Target, an iron-only hydrogenase system regulator from Bacteroidota (possibly one domain of it): MKEIRILGLLIIDRIKEAGQTQRLLTDNAAIIRSRLGFHEVTEATCSRTGVILLQLTGSSDQQDLLEASLRALRGVEVQRMRFEL

Starting binder, a nanobody numbered sequentially along its chain: QVQLVESGGGLVQPGGSLRLSCAASGFTFSDYYMNWYRQVPGQGLEWVTSIEDDGDSRYADSVKGRFTVSRDNPKSTVSLQMNSLKPEDTGVYYCMALYLGGPPSAHWGQGTQVTVSS

A model of the two together, with the target as the first chain:
Amino acid sequence: MKEIRILGLLIIDRIKEAGQTQRLLTDNAAIIRSRLGFHEVTEATCSRTGVILLQLTGSSDQQDLLEASLRALRGVEVQRMRFEL
Amino acid sequence: QVQLVESGGGLVQPGGSLRLSCAASGFTFSDYYMNWYRQVPGQGLEWVTSIEDDGDSRYADSVKGRFTVSRDNPKSTVSLQMNSLKPEDTGVYYCMALYLGGPPSAHWGQGTQVTVSS
Repeated sequence: MKEIRILGLLIIDRIKEAGQTQRLLTDNAAIIRSRLGFHEVTEATCSRTGVILLQLTGSSDQQDLLEASLRALRGVEVQRMRFEL
Repeated sequence: QVQLVESGGGLVQPGGSLRLSCAASGFTFSDYYMNWYRQVPGQGLEWVTSIEDDGDSRYADSVKGRFTVSRDNPKSTVSLQMNSLKPEDTGVYYCMALYLGGPPSAHWGQGTQVTVSS
């Protein structure tokens, strides 16, 4: 059964975690079919938030590992959207 | 050889409770993030909860406030206390060990069945 998995990432800016997130995305570029990103800077909190949407491809095992790795990063919240084909 | 063995599944009525356990061997347990996933009929594999090597835990929105994950590093076990169970919690629950101290890798258990039905 084929599926389309989209991950929504909310990145609550902790400068250290931003680098780890980018490294994971770079290392897994082969299974990221599409990426859309933007972020918002709020001066009231002295924090930065960003949103990234990833459309995944590759095997279920590859997608599961990437998702689990992203969820493990502090300052990254992950939500999954799933479509059956 | 690496092993993750889940136990504690069963049949329970809505509103009931179960406690799952996962016994690990064959790797340095304290180096791994531990996770629970579930396979729900007609759906893909769904993340339920994670607990980091230092005990910090996170939960899927659908289980937050009802499920509690814990780990016992000396005994190499992770547990999932499931309260206020609903029919939609029915599925096969898998324990998963995630290593992030180098290239990411994962070990999976065989799963234990949880059925919530009246």

The site combined a helical face of the target (Asp64, Leu65, Ala68, Ser69, Arg71, Ala72), a loop (Leu73, Arg74) and strand residues (Gln79, Arg80, Arg82, Glu84). The binder's CDR1 and CDR3 lay against the helix, and CDR2 reached its end and the loop. In the binder's framework, Trp47 rested on target Arg71 and Leu45 made a backbone hydrogen bond to target Arg80.

Every structure and outcome here was computed, and none was measured. Each step altered the template, the best design up to that point.

## Step 1: E52W + R58M

E52W + R58M likely made the binder tighter than the starting design. In CDR2, Glu52 had formed a salt bridge with target Arg74; Trp52 lay against Arg74 and Ala72 and hydrogen-bonded to the Ala72 backbone. Arg58 had touched target Ala72 and bonded to the backbone from Arg71 to Leu73, whereas Met58 found no steady partner. The broad indole may have repaid the lost polar bonds, but the changes were not separated. Both entered the template.

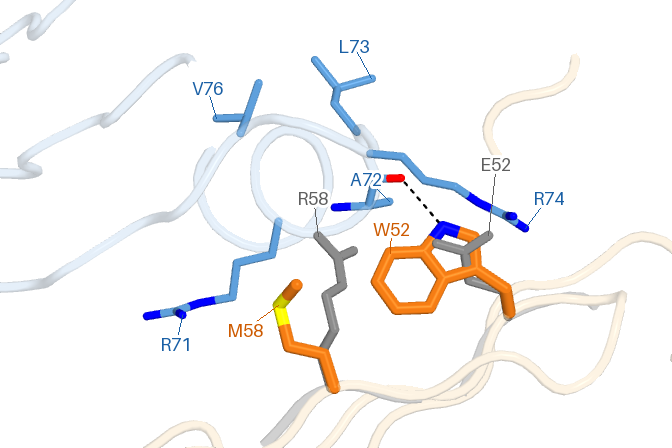
E52W + R58M beside target Arg71, Ala72, Leu73 and Arg74, with old side chains gray, new ones orange and target residues blue. These views use one predicted model apiece and draw its polar contacts as dashes; the text goes by what most predictions agree on, which may be fewer bonds.

## Step 2: L98I

Predicted binding dropped with L98I. Leu98 in CDR3 had rested on target Ala68. Ile98 kept that contact and added Ser69, while binder Leu100 reached target Ala72. The added contacts did not explain the loss, though branching nearer the backbone may have fitted less well.

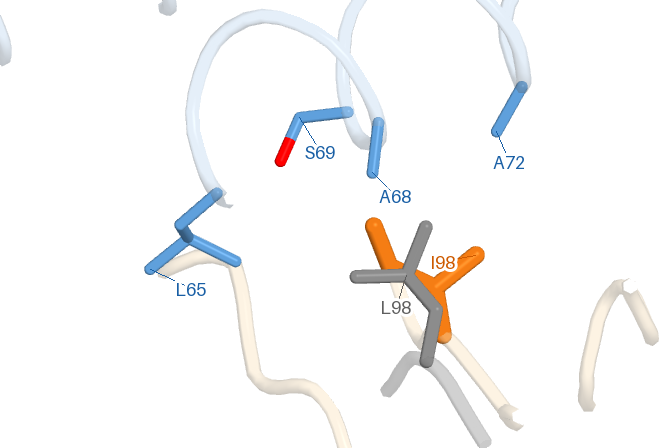
L98I beside target Leu65, Ala68, Ser69 and Ala72.

## Step 3: L98D

With L98D, the binder appeared in the model to bind far less tightly. No reliable pose emerged. Covering the methyl group of target Ala68 with a carboxylate instead of leucine would probably bury an unpaired charge.

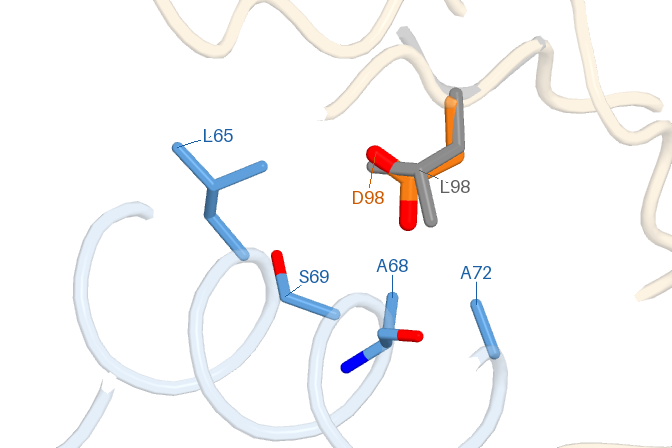
L98D, overlaid on the earlier pose, near target Ala68 and Ser69.

## Step 4: D56Q

D56Q neither helped nor hurt computed binding. Asp56 in CDR2 had only grazed target Arg74, and the longer, neutral Gln56 hydrogen-bonded to it. The new bond may merely have offset the lost charge attraction. The template kept aspartate.

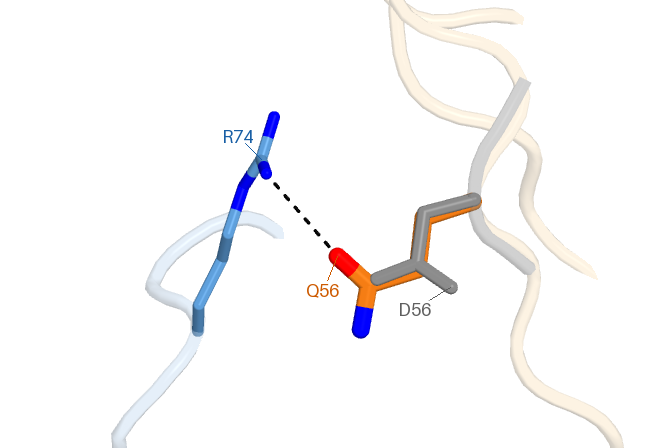
D56Q beside target Arg74.

## Step 5: Y33A + S105T

Y33A + S105T likely made the binder looser. Ala33 in CDR1 lost the tyrosine's contact with target Ala72, and Thr105 in CDR3 lost the serine's faint touch on Leu65. Binder Pro104 replaced Leu100 against target Ser69. Removing the ring was a plausible cause, though it was not tested alone.

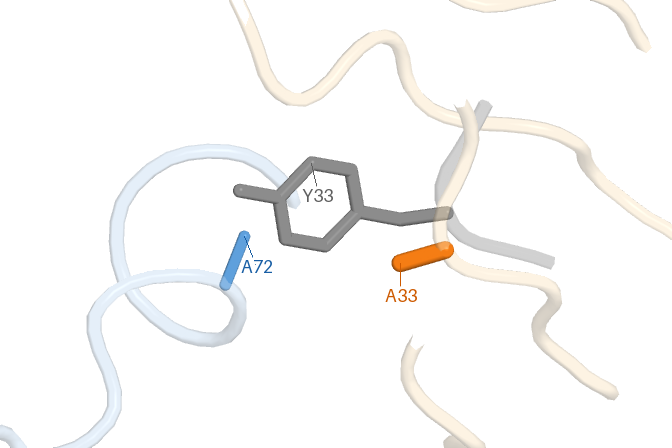
Y33A beside target Ala72.

## Step 6: A106F

Predicted binding stayed level with A106F. Ala106 in CDR3 had scarcely reached target Leu65, while Phe106 lay against both Leu65 and Asp64. Any benefit of covering the leucine may have been cancelled by crowding the acid. The change was not kept.

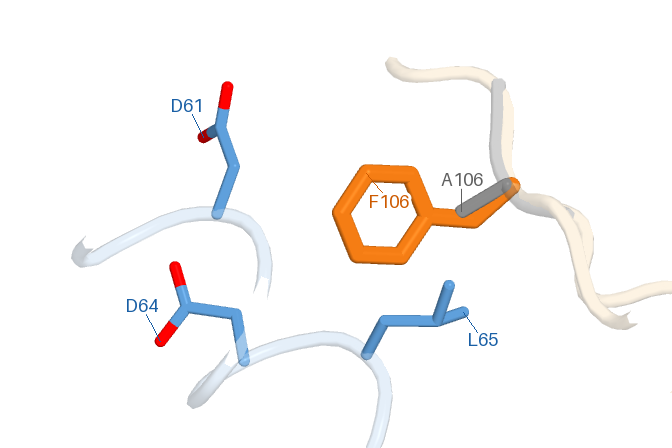
A106F beside target Asp61, Asp64 and Leu65.

## Step 7: Y33W + D54S

With Y33W + D54S, the modelled binder appeared to hold the target far less tightly. Its placement became uncertain. Tryptophan may have been too bulky where Tyr33 had met target Ala72, and serine could not reproduce the salt bridge from Asp54 in CDR2 to target Arg74. Either could have been responsible.

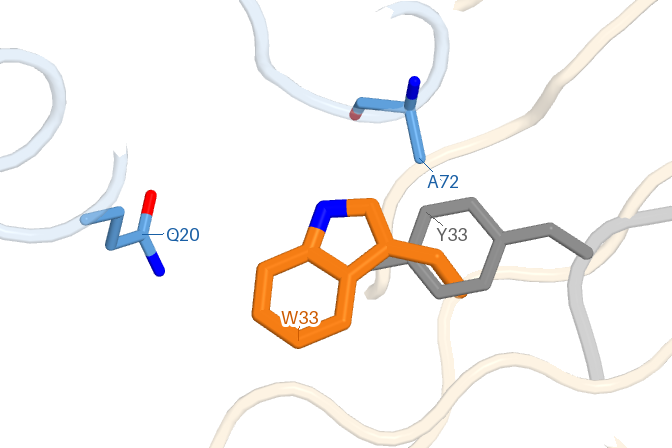
Y33W beside target Gln20 and Ala72.

## Step 8: W52E + S57T

W52E + S57T severely hurt computed binding. The complex had no dependable pose. Ser57 in CDR2 had made no steady contact, so suspicion fell on removing Trp52 from target Ala72 and Arg74. Glu52 had served in the starting design, but alongside Arg58, whose backbone bonds were now missing.

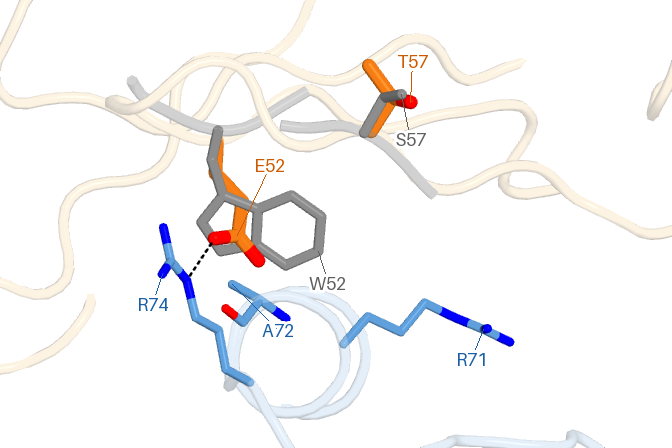
W52E + S57T beside target Arg71, Ala72 and Arg74.

## Step 9: L100W

L100W likely loosened binding relative to the template. Leu100 in CDR3 had rested on target Ser69, and the variant could not be placed with confidence. A rigid indole may have been too large for that stretch of helix.

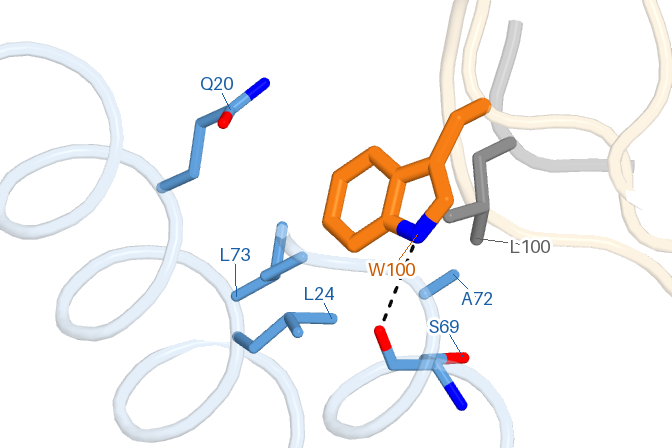
L100W near target Leu24, Ser69, Ala72 and Leu73.

## Step 10: D54P + L98F

Predicted binding dropped steeply with D54P + L98F. No trustworthy pose remained. Proline removed the charge paired with target Arg74 and constrained CDR2, while phenylalanine put a wider group where leucine had met target Ala68. Their shares of the loss were unknown.

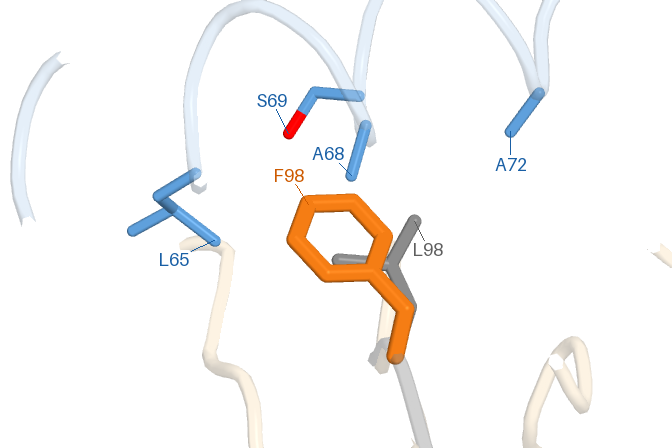
L98F, overlaid on the earlier pose, near target Ala68 and Ser69.

## Step 11: L98S

With L98S, the binder appeared in the model to bind much more weakly. Its pose was unresolved. Serine is small and polar, and probably left target Ala68 uncovered. Since it is also neutral, charge was unlikely to be the whole explanation for the earlier Asp98 result.

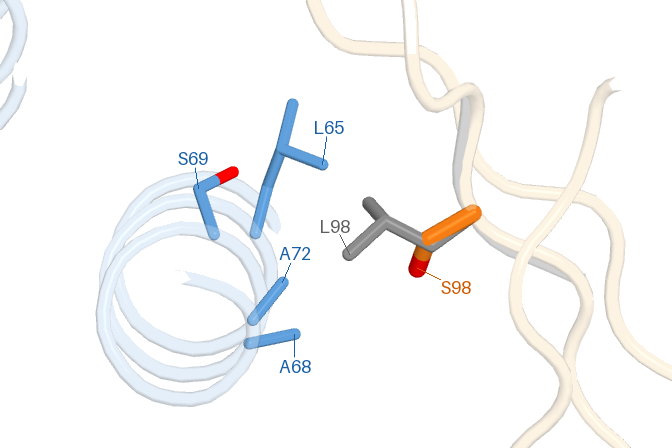
L98S, overlaid on the earlier pose, near target Ala68 and Ser69.

## Step 12: P104R

P104R helped computed binding. Pro104 in CDR3 had touched target Leu65, and Arg104 spanned Leu65 and Ser69. Binder Leu100 left Ser69, while Tyr33 gained a hydrogen bond to the backbone of target Arg71. With no new salt bridge, the gain may have come from arginine's reach or from a loop freed of proline. Arg104 joined the template.

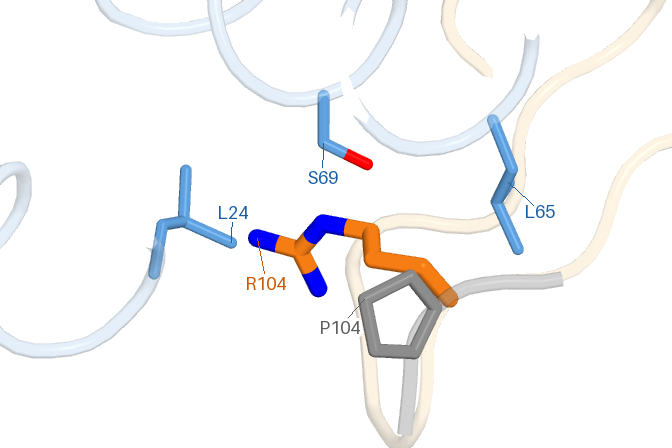
P104R beside target Leu24, Leu65 and Ser69.

## Step 13: W52E + R104T

W52E + R104T likely made the binder far looser. No convincing pose was found. The pair removed the indole from target Ala72 and Arg74 and shortened the side chain lying over Leu65 and Ser69. The result echoed step 8, although neither step isolated position 52.

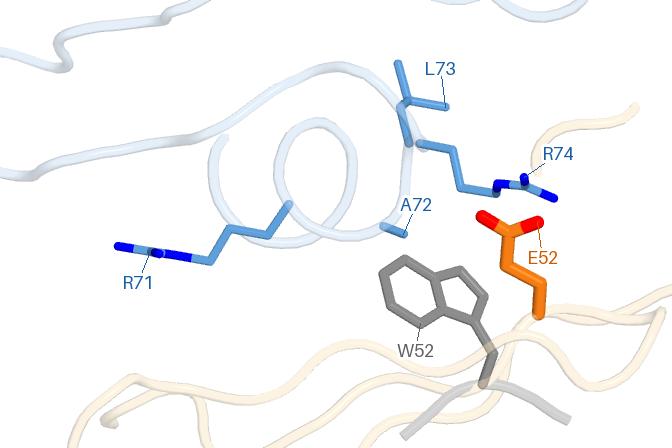
W52E beside target Arg71, Ala72, Leu73 and Arg74.

## Step 14: Y33F

Predicted binding rose with Y33F. Tyr33 had touched target Ala72 and hydrogen-bonded to the Arg71 backbone; Phe33 gave up that bond and lay against both residues. The hydroxyl may have cost more to strip of water than its bond returned, or held the ring away from its best fit. Phe33 was carried forward.

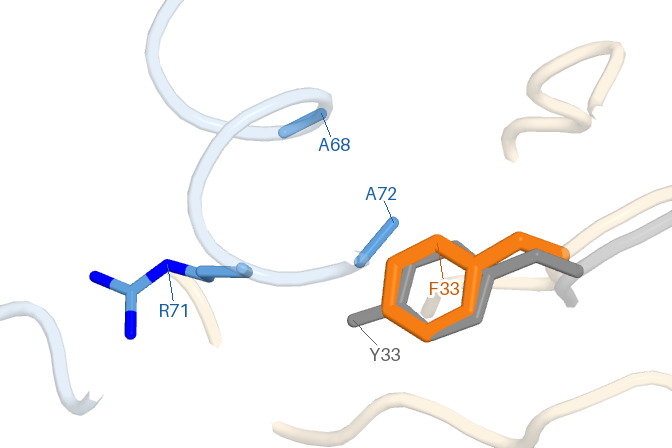
Y33F beside target Ala68, Arg71 and Ala72.

## Step 15: S105H

With S105H, the modelled binder appeared to bind far less tightly. Serine and histidine both only brushed target Leu65, so the contacts offered no explanation. The larger side chain may have disturbed the shape of CDR3.

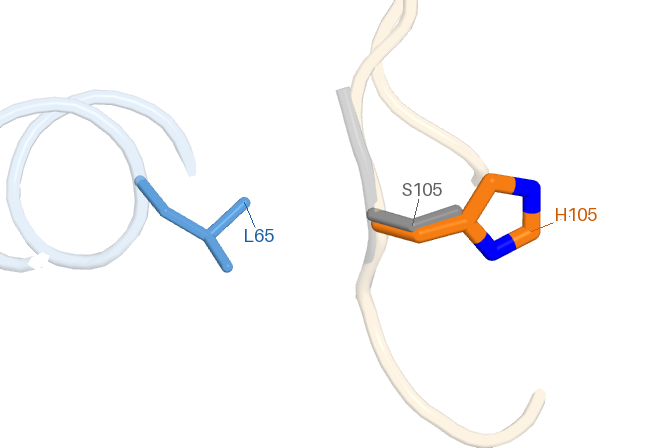
S105H beside target Leu65.

## Step 16: M58E

M58E hurt computed binding. Met58 had by now settled against target Arg71, whereas Glu58 made no steady contact despite its complementary charge. This suggested that a flexible nonpolar chain suited the spot better than an acid.

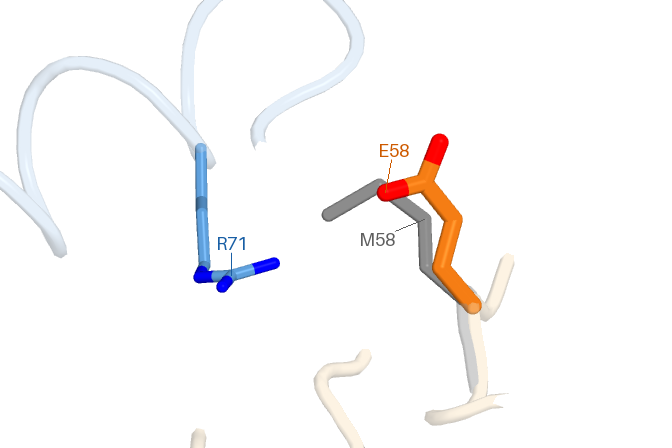
M58E beside target Arg71.

## Step 17: D53N + L98P

D53N + L98P likely made the binder much looser. The pose again became unreliable. Asn53 in CDR2 removed a charge that had only skirted target Arg74, and Pro98 replaced the leucine on Ala68 while restricting the CDR3 backbone. Earlier results at position 98 pointed to proline, without proving it.

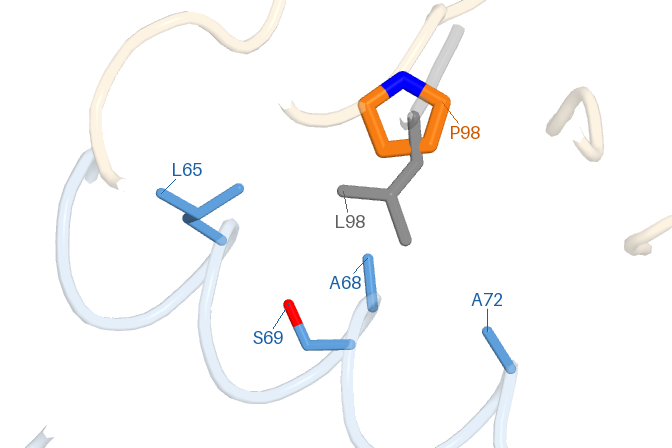
L98P, overlaid on the earlier pose, near target Ala68 and Ser69.

## The resulting design

The best design carried Y33F + E52W + R58M + P104R: QVQLVESGGGLVQPGGSLRLSCAASGFTFSDYFMNWYRQVPGQGLEWVTSIWDDGDSMYADSVKGRFTVSRDNPKSTVSLQMNSLKPEDTGVYYCMALYLGGPRSAHWGQGTQVTVSS

It was predicted to bind far better than the starting design, with moderate confidence in the interface.

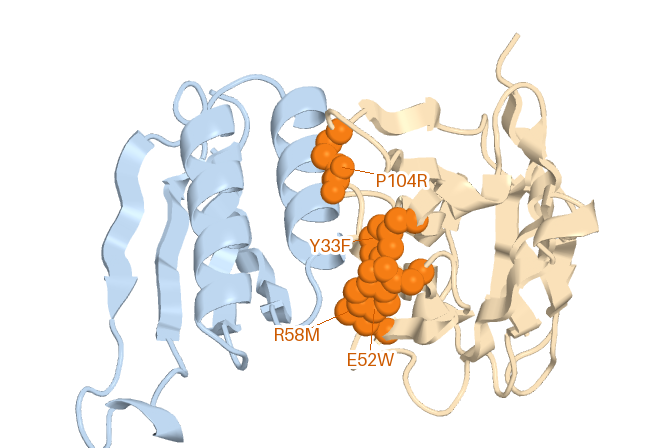
The final complex, with the target pale blue, the binder pale orange and the side chains that differ from the start as orange spheres.

## What the target wanted

The predictions favored nonpolar cover for the target's helix. Binder position 33 did best with a plain aromatic ring over Arg71 and Ala72, and position 98 with leucine on Ala68. Binder Met58 and Trp47 flanked target Arg71, and the long Arg104 finally rested on target Ser69.

Around target Arg74, the favored arrangement combined a broad ring with acids. Binder Trp52 covered Arg74 and Ala72 and bonded to the Ala72 backbone, while Asp54 and, in the final model, Asp56 formed salt bridges to Arg74, although glutamine served about as well at 56. The framework bond from Leu45 to target Arg80 persisted.

The predictions argued against replacing binder Leu98, even with isoleucine, and against tryptophan at 100, histidine at 105 and glutamate at 58. Losing Trp52 or Asp54, or putting alanine or tryptophan at 33, also fared poorly, though only in paired changes. Extra contacts alone did not ensure better predicted binding; the fit of each side chain seemed to matter more.